Side-chain changes in a minibinder against L-dopachrome isomerase

The site on L-dopachrome isomerase from Clytia hemisphaerica posed a problem of mixed chemistry. Aromatic and aliphatic side chains, many of them on loops, lay among charged groups and exposed backbone, so a binder had to cover greasy surface without leaving polar atoms unpartnered. The structures and outcomes below were all predicted by computation, and none was checked by experiment.

Target sequence: MPHLRIHTNLTKDLFTEEFIKNVTQKLATVFSLPPFAVLFSLSANETFYYVDSFDPAAFIVLGNLADAPDEEQNQQCAEIIFEAMKEVGVPQNRIDIAFNLYPKTCVAMDGKVFSKWKRYQQS

Starting binder, 67 residues: HLSPAQKREKKELYELALRLVPEFEAKIAELEAADPEDEVEYEKAHDHALMVVLFSRRYIASYEASQ

Two binder helices met the site. The first touched target P34, P35, F36 and Y120, while the second made most of the contacts, running from target K104 past F114 and W117 to F36. The starting binder served as the working design until a mutant improved on it.

Modelling Q to L at position 6 with R to K at position 57 suggested unchanged binding. Position 6, on the first helix, went from grazing target E17 to grazing target K21. On the second helix, lysine kept the arginine's hydrogen bond to target Y120, so either donor appeared adequate. Neither change was kept.

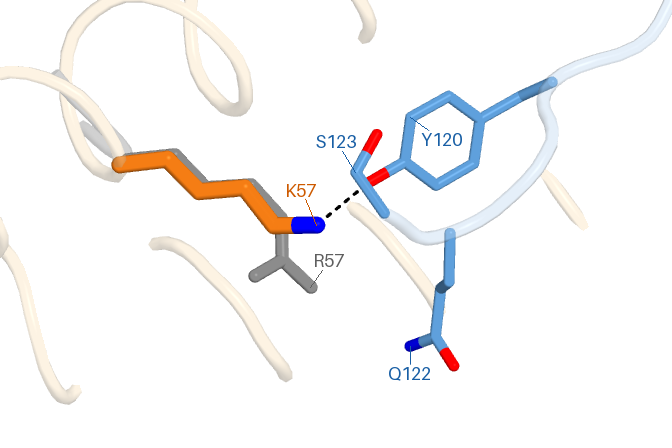
R to K at position 57 near target Y120, Q122 and S123, with the old side chain gray, the new one orange and target residues blue. Throughout, dashed lines are the polar contacts of just the one model drawn; the description keeps to bonds found in a majority of the models.

The mutant with H to Y at position 46, on the second helix, was predicted to be neither a stronger nor a weaker binder. Histidine had rested against target K118, whereas tyrosine only brushed target Q121. Binder E25 and L50 lost touch with target Y120 while binder L54 reached target F114, a reshuffle with no apparent net cost. H46 stayed.

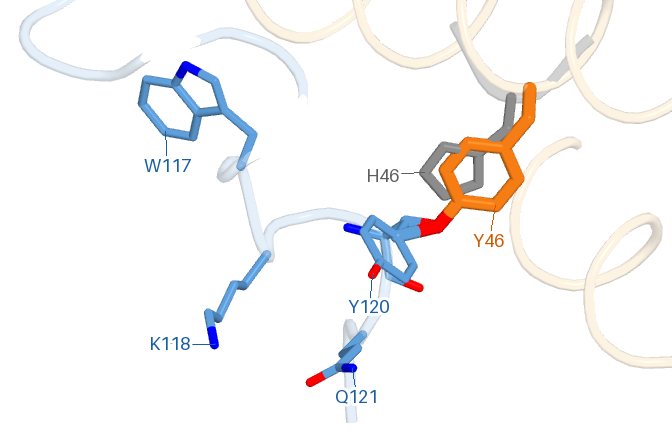
H to Y at position 46, with target W117, K118, Y120 and Q121.

Carrying H to N at position 48 and Y to M at position 59, the binder formed a stronger predicted interaction than the working design. Both positions lay on the second helix. Histidine had hydrogen-bonded to the backbone of target S32, and asparagine bonded to the backbones of both target F31 and S32, its compact amide plausibly suiting the loop's edge. Methionine lay against target F36 as tyrosine had. This comparison could not divide the credit, and both changes entered the working design.

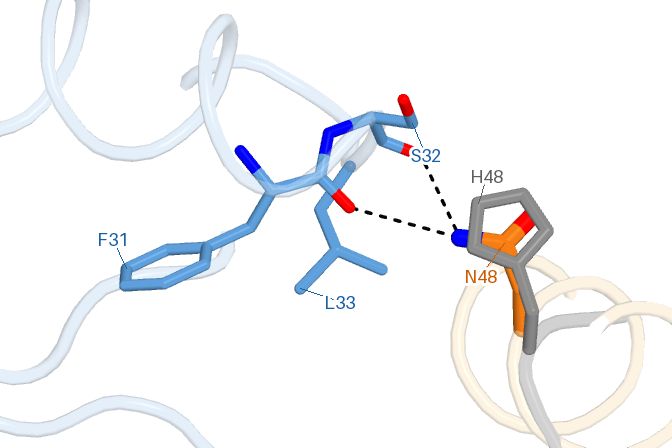
H to N at position 48, beside target F31, S32 and L33.

If Q to E at position 6 and K to A at position 7 were adopted, the models indicated, the working design would merely be matched. In this comparison binder Q6 hydrogen-bonded to target E17, and glutamate replaced that bond with neighbouring negative charges. Position 7 had no lasting contact in either form. This end of the first helix seemed to matter little, and the pair was set aside.

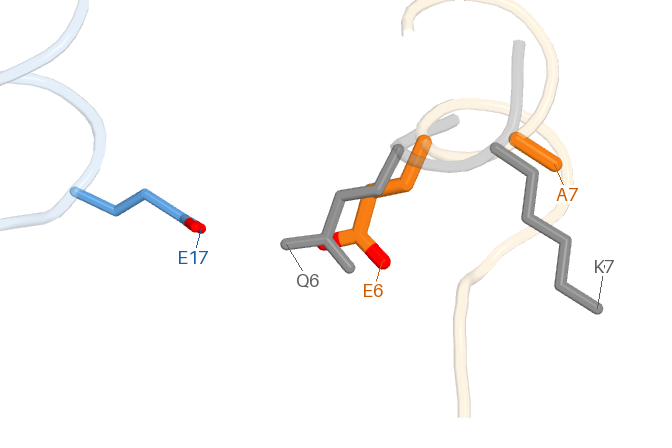
Q to E at position 6 and K to A at position 7, with target E17.

With N to S at position 48 and L to E at position 50, the binder was expected to bind far less avidly. The shorter serine lost both backbone bonds to target F31 and S32. Leucine had nestled against target F114 and W117, but glutamate scarcely reached F114, and a carboxylate is a poor partner for aromatic faces. Binder E25 also let go of target Y120. Either change on this second helix could have been costly, and both were dropped.

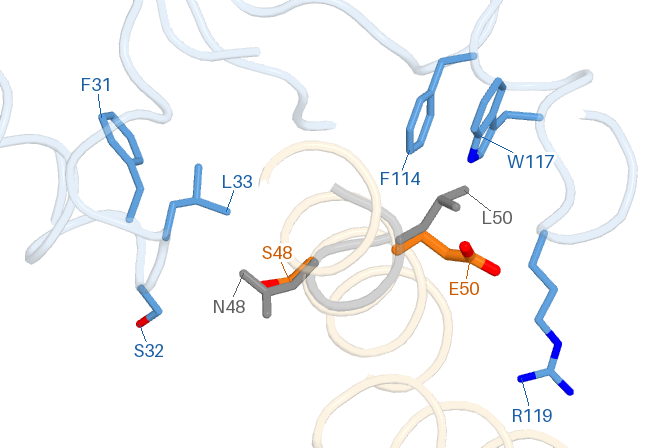
L to E at position 50 and N to S at position 48, with target F31, S32, F114 and W117.

As for A to K at position 29 with E to R at position 32, both on the first helix, predicted binding equalled that of the working design. Position 29 stayed clear of the target. Glutamate had leaned on target R119, while arginine hydrogen-bonded to the backbone of target K118. Binder E43 gained a salt bridge to target K118, but binder M51 left target L65, so gains and losses may have cancelled. The pair was not kept.

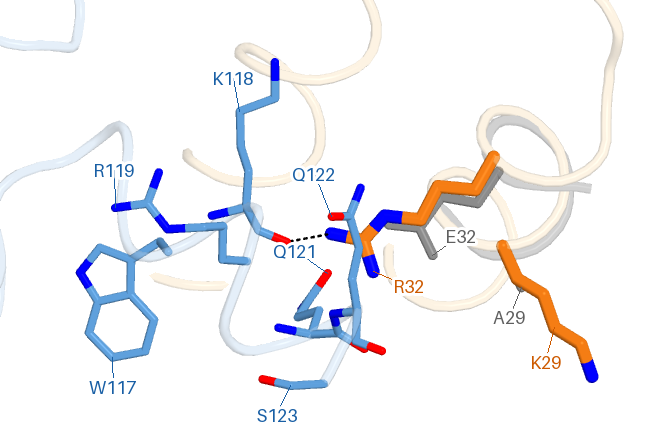
E to R at position 32 and A to K at position 29, with target W117, K118 and R119.

Modelling E to K at position 32 with L to K at position 50 suggested poorer binding. K32 gave up the contact with target R119. K50 still lay against target F114, as a lysine's hydrocarbon stem can, but lost target W117, and binder F55 lost target M109. Since position 32 had accepted a positive charge before, the missing leucine was the likelier cause, though it was not isolated. Both changes were discarded.

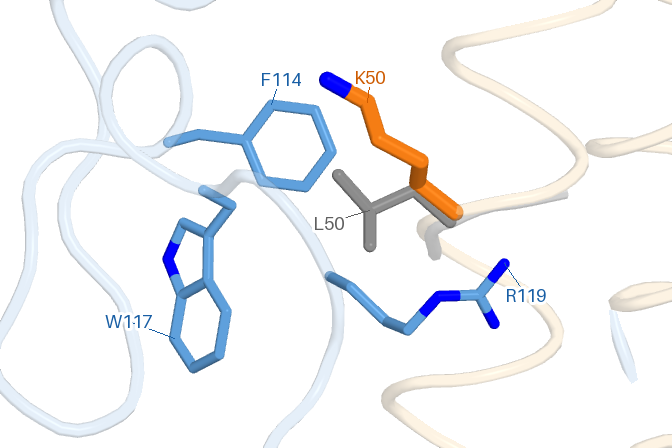
L to K at position 50, with target F114, W117 and R119.

The mutant with E to Q at position 32 and M to A at position 51 was computed to be a weaker binder than the working design. Glutamine only skimmed target K118, R119 and Y120. Methionine, in the middle of the second helix, had spanned target L33, L65 and F114, while alanine reached only F114. An underfilled hydrophobic hollow was a reasonable explanation, even though binder F55 picked up target L33. Neither change went forward.

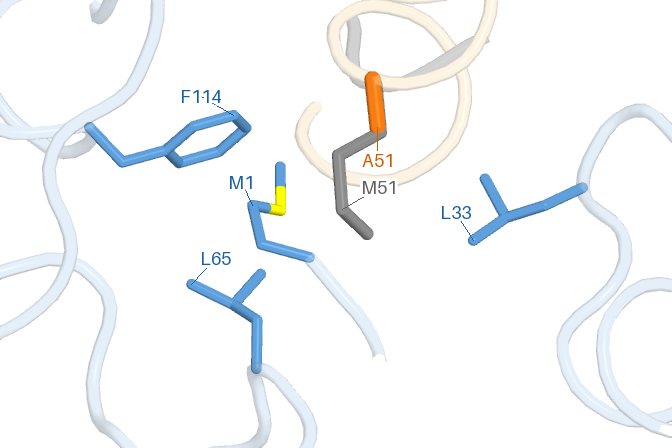
M to A at position 51, with target M1, L33, L65 and F114.

Carrying L to I at both positions 13 and 16, on the first helix, the binder made a weaker modelled interaction. I13 kept the contact with target F36, but I16 lost the one with target P35, and binder F55 slipped off target P2. Isoleucine branches close to the backbone, which may have shortened its reach and suited the helix less well. Both leucines stayed.

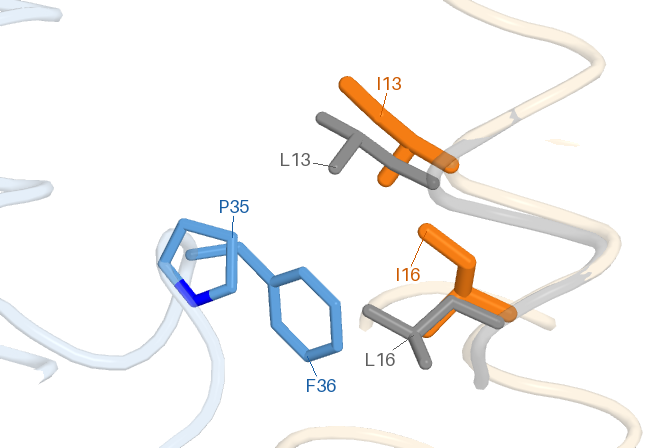
L to I at positions 13 and 16, with target P35 and F36.

Were L to K at position 13 and I to L at position 28 adopted, the working design would be equalled in predicted binding. Lysine lay against target F36 as leucine had, presumably through its methylene groups. Farther along the first helix, L28 met target Y120, which I28 had not steadily done in this comparison. The added contact brought no net gain, and the pair was left out.

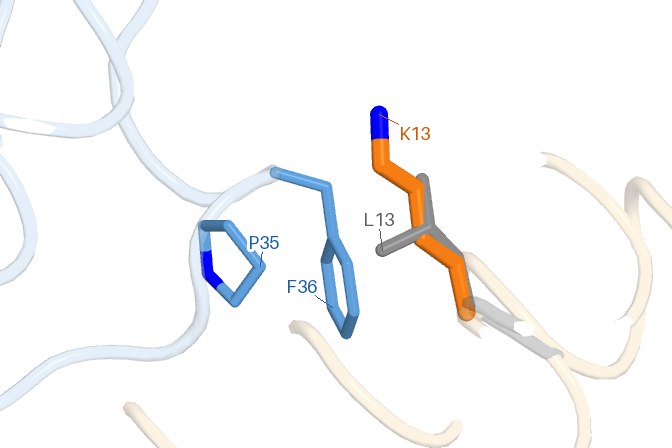
L to K at position 13, with target P35 and F36.

With L to Y at position 20 and R to Y at position 58, the binder was predicted to bind less avidly. On the first helix, Y20 preserved leucine's contact with target P34. On the second, R58 had formed a salt bridge with target D110, and the neutral tyrosine found no steady partner. The lost charge pair was the most evident explanation, although the larger residue at position 20 could have contributed. Neither was retained.

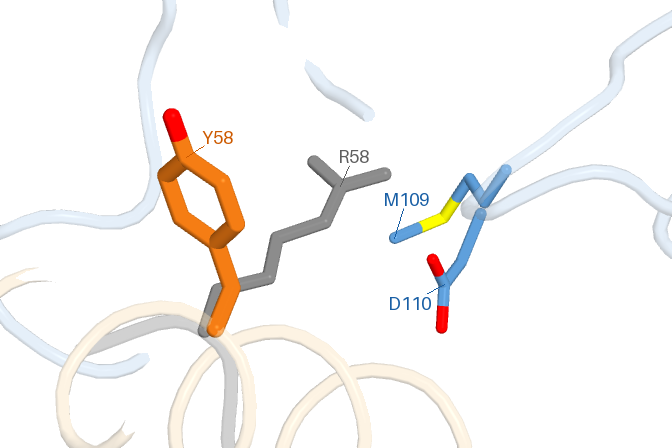
R to Y at position 58, with target M109 and D110.

In the case of N to T at position 48 with V to W at position 52, modelled binding was far looser. Threonine lost asparagine's two backbone bonds and only grazed target S32. Valine had touched target P34, whereas tryptophan spread over target S32, L33 and P34 and bonded to the S32 backbone, while binder L20 lost P34. The bulky ring may have crowded the loop, so its extra contacts need not have meant a better fit. Both changes were dropped.

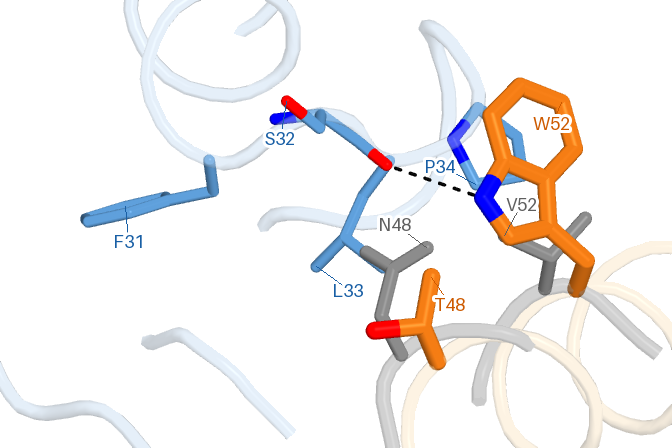
V to W at position 52 and N to T at position 48, with target F31, S32, L33 and P34.

Modelling M to Y at position 59, a return to the starting residue, suggested unchanged binding. Both side chains covered target F36. Binder L54 gained a contact with target Y120, and binder E25 lost its hydrogen bond there. This reversal implied that the earlier improvement had come mainly from N48. M59 remained in the working design.

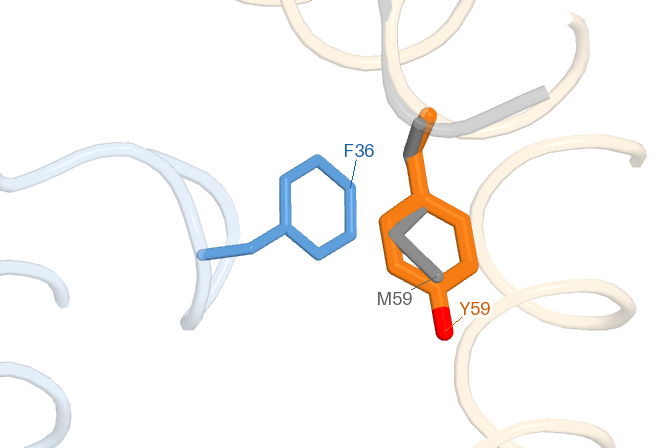
M to Y at position 59, with target F36.

The mutant with A to V at position 17 and F to S at position 55 was, by prediction, a much weaker binder. On the first helix, valine touched target F36 as alanine had. On the second, phenylalanine had filled a pocket lined by target M1, P2, F36, A37 and M109, of which serine reached only F36 and A37. Binder E9 also lost a salt bridge to target K21, and binder L16 lost target P35. A largely emptied pocket was the probable cause, and the pair was discarded.

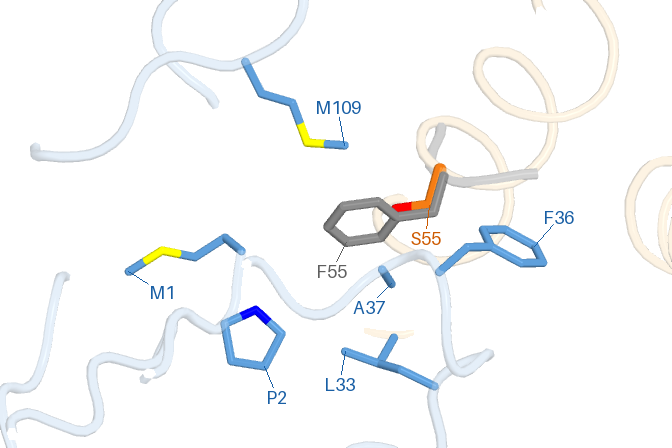
F to S at position 55, with target M1, P2, F36, A37 and M109.

Carrying only F to H at position 55, the binder formed a stronger computed interaction than the working design. Histidine no longer packed against target M1 and P2, but it stayed against target F36, A37 and M109 and added hydrogen bonds to the backbones of M1 and A37. The imidazole apparently filled enough of the pocket while satisfying polar atoms that a phenyl ring could not. H55 joined the working design.

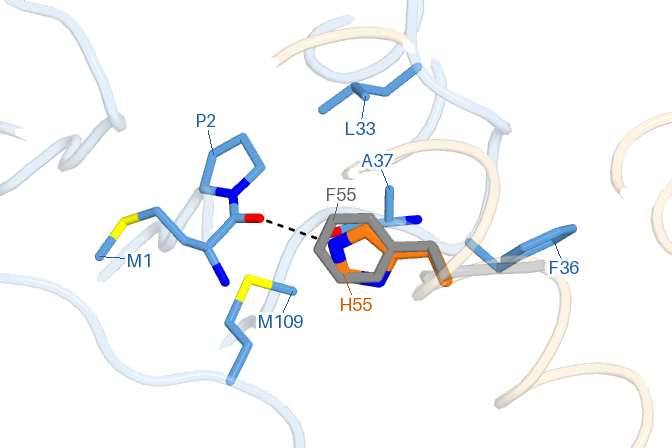
F to H at position 55, with target M1, P2, F36, A37 and M109.

If M to Y at position 51 and H to Y at position 55 went ahead, the working design would be by far the better predicted binder. M51, now lying against target M1, M109 and F114, gave way to a ring that left F114, reached target P2, L33 and A37, and bonded to the A37 backbone. Y55 kept histidine's packing but neither hydrogen bond, and binder N48 lost its bond to target S32. Two large rings probably competed for one pocket, and neither was kept.

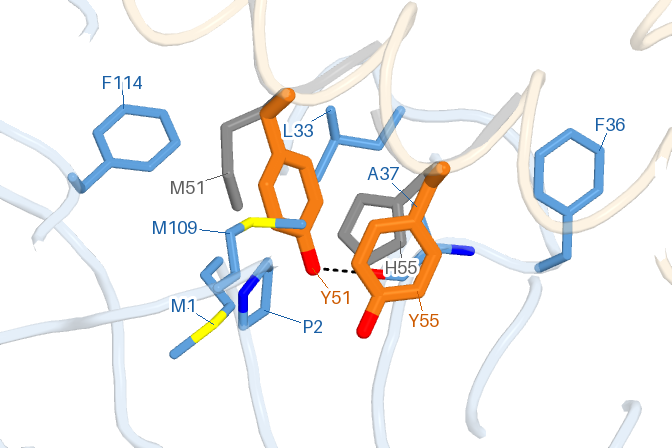
M to Y at position 51 and H to Y at position 55, with target M1, L33, A37, M109 and F114.

With E to D at position 43, early in the second helix, the binder was expected to bind just as before. Both acids formed a salt bridge with target K104 and sat near the like charge of target D67, so side-chain length seemed unimportant. E43 stayed.

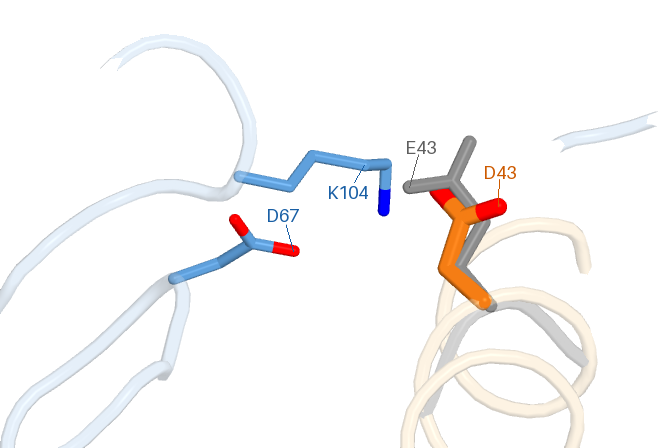
E to D at position 43, with target D67 and K104.

As for L to Y at position 16, modelled binding was about as tight as the working design's. Tyrosine rested on target P35 as leucine had, consistent with the affinity of aromatic rings for proline. Binder S56 gained target F36, and binder H55 lost its bond to target M1, suggesting that this bond alone was not essential. The change was not adopted.

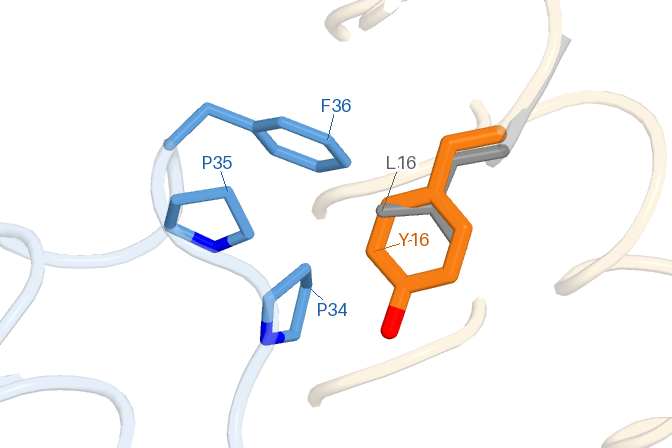
L to Y at position 16, with target P34, P35 and F36.

Modelling D to W at position 47, on the second helix, suggested poorer binding. Aspartate had touched target L65 and F114 while forming a salt bridge with target K104. Tryptophan lay against K104 and F114 but lost both L65 and the charge pair, which the larger nonpolar surface apparently could not replace. D47 stayed.

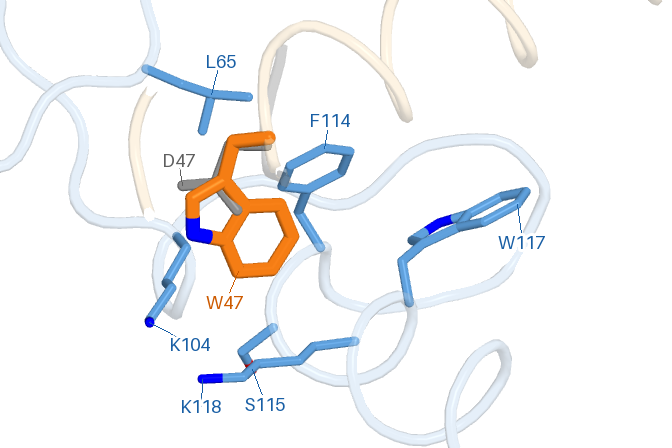
D to W at position 47, with target L65, K104, F114 and W117.

The best design overall carried H to N at position 48, F to H at position 55 and Y to M at position 59. It was predicted to bind better than the starting binder, with a confidently modelled interface.

Final binder: HLSPAQKREKKELYELALRLVPEFEAKIAELEAADPEDEVEYEKAHDNALMVVLHSRRMIASYEASQ

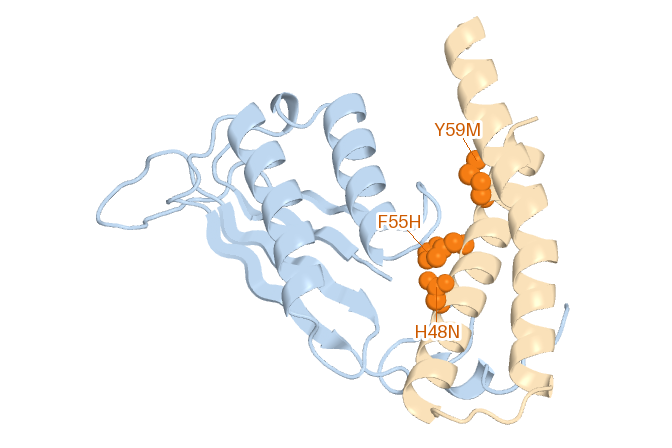
The whole final complex, with the target pale blue, the binder pale orange and side chains that differ from the start as orange spheres.

The predictions favored a second helix that combined hydrophobic packing with well-placed polar groups. They preferred asparagine at position 48 for the backbone of target F31 and S32, and histidine at position 55 for the pocket around target M1 and A37. Between these they favored leucine at position 50 against target F114 and W117, a flexible methionine at position 51 and a compact valine at position 52 over target P34. Binder D47 and R58 supplied opposite charges for target K104 and D110. On the first helix, leucine or tyrosine at position 16 covered target P35, and positions 6, 7, 13, 29, 43, 46, 57 and 59 across the binder tolerated at least one alternative.

The models disfavored replacing D47 with tryptophan. They also disfavored mutants with serine or threonine at position 48, a charge at 50, very small residues at 51 or 55, large rings at 51 or 52, tyrosine at 55 or 58, or isoleucine at 13 and 16, although these all came in paired changes and their individual costs remained inferences.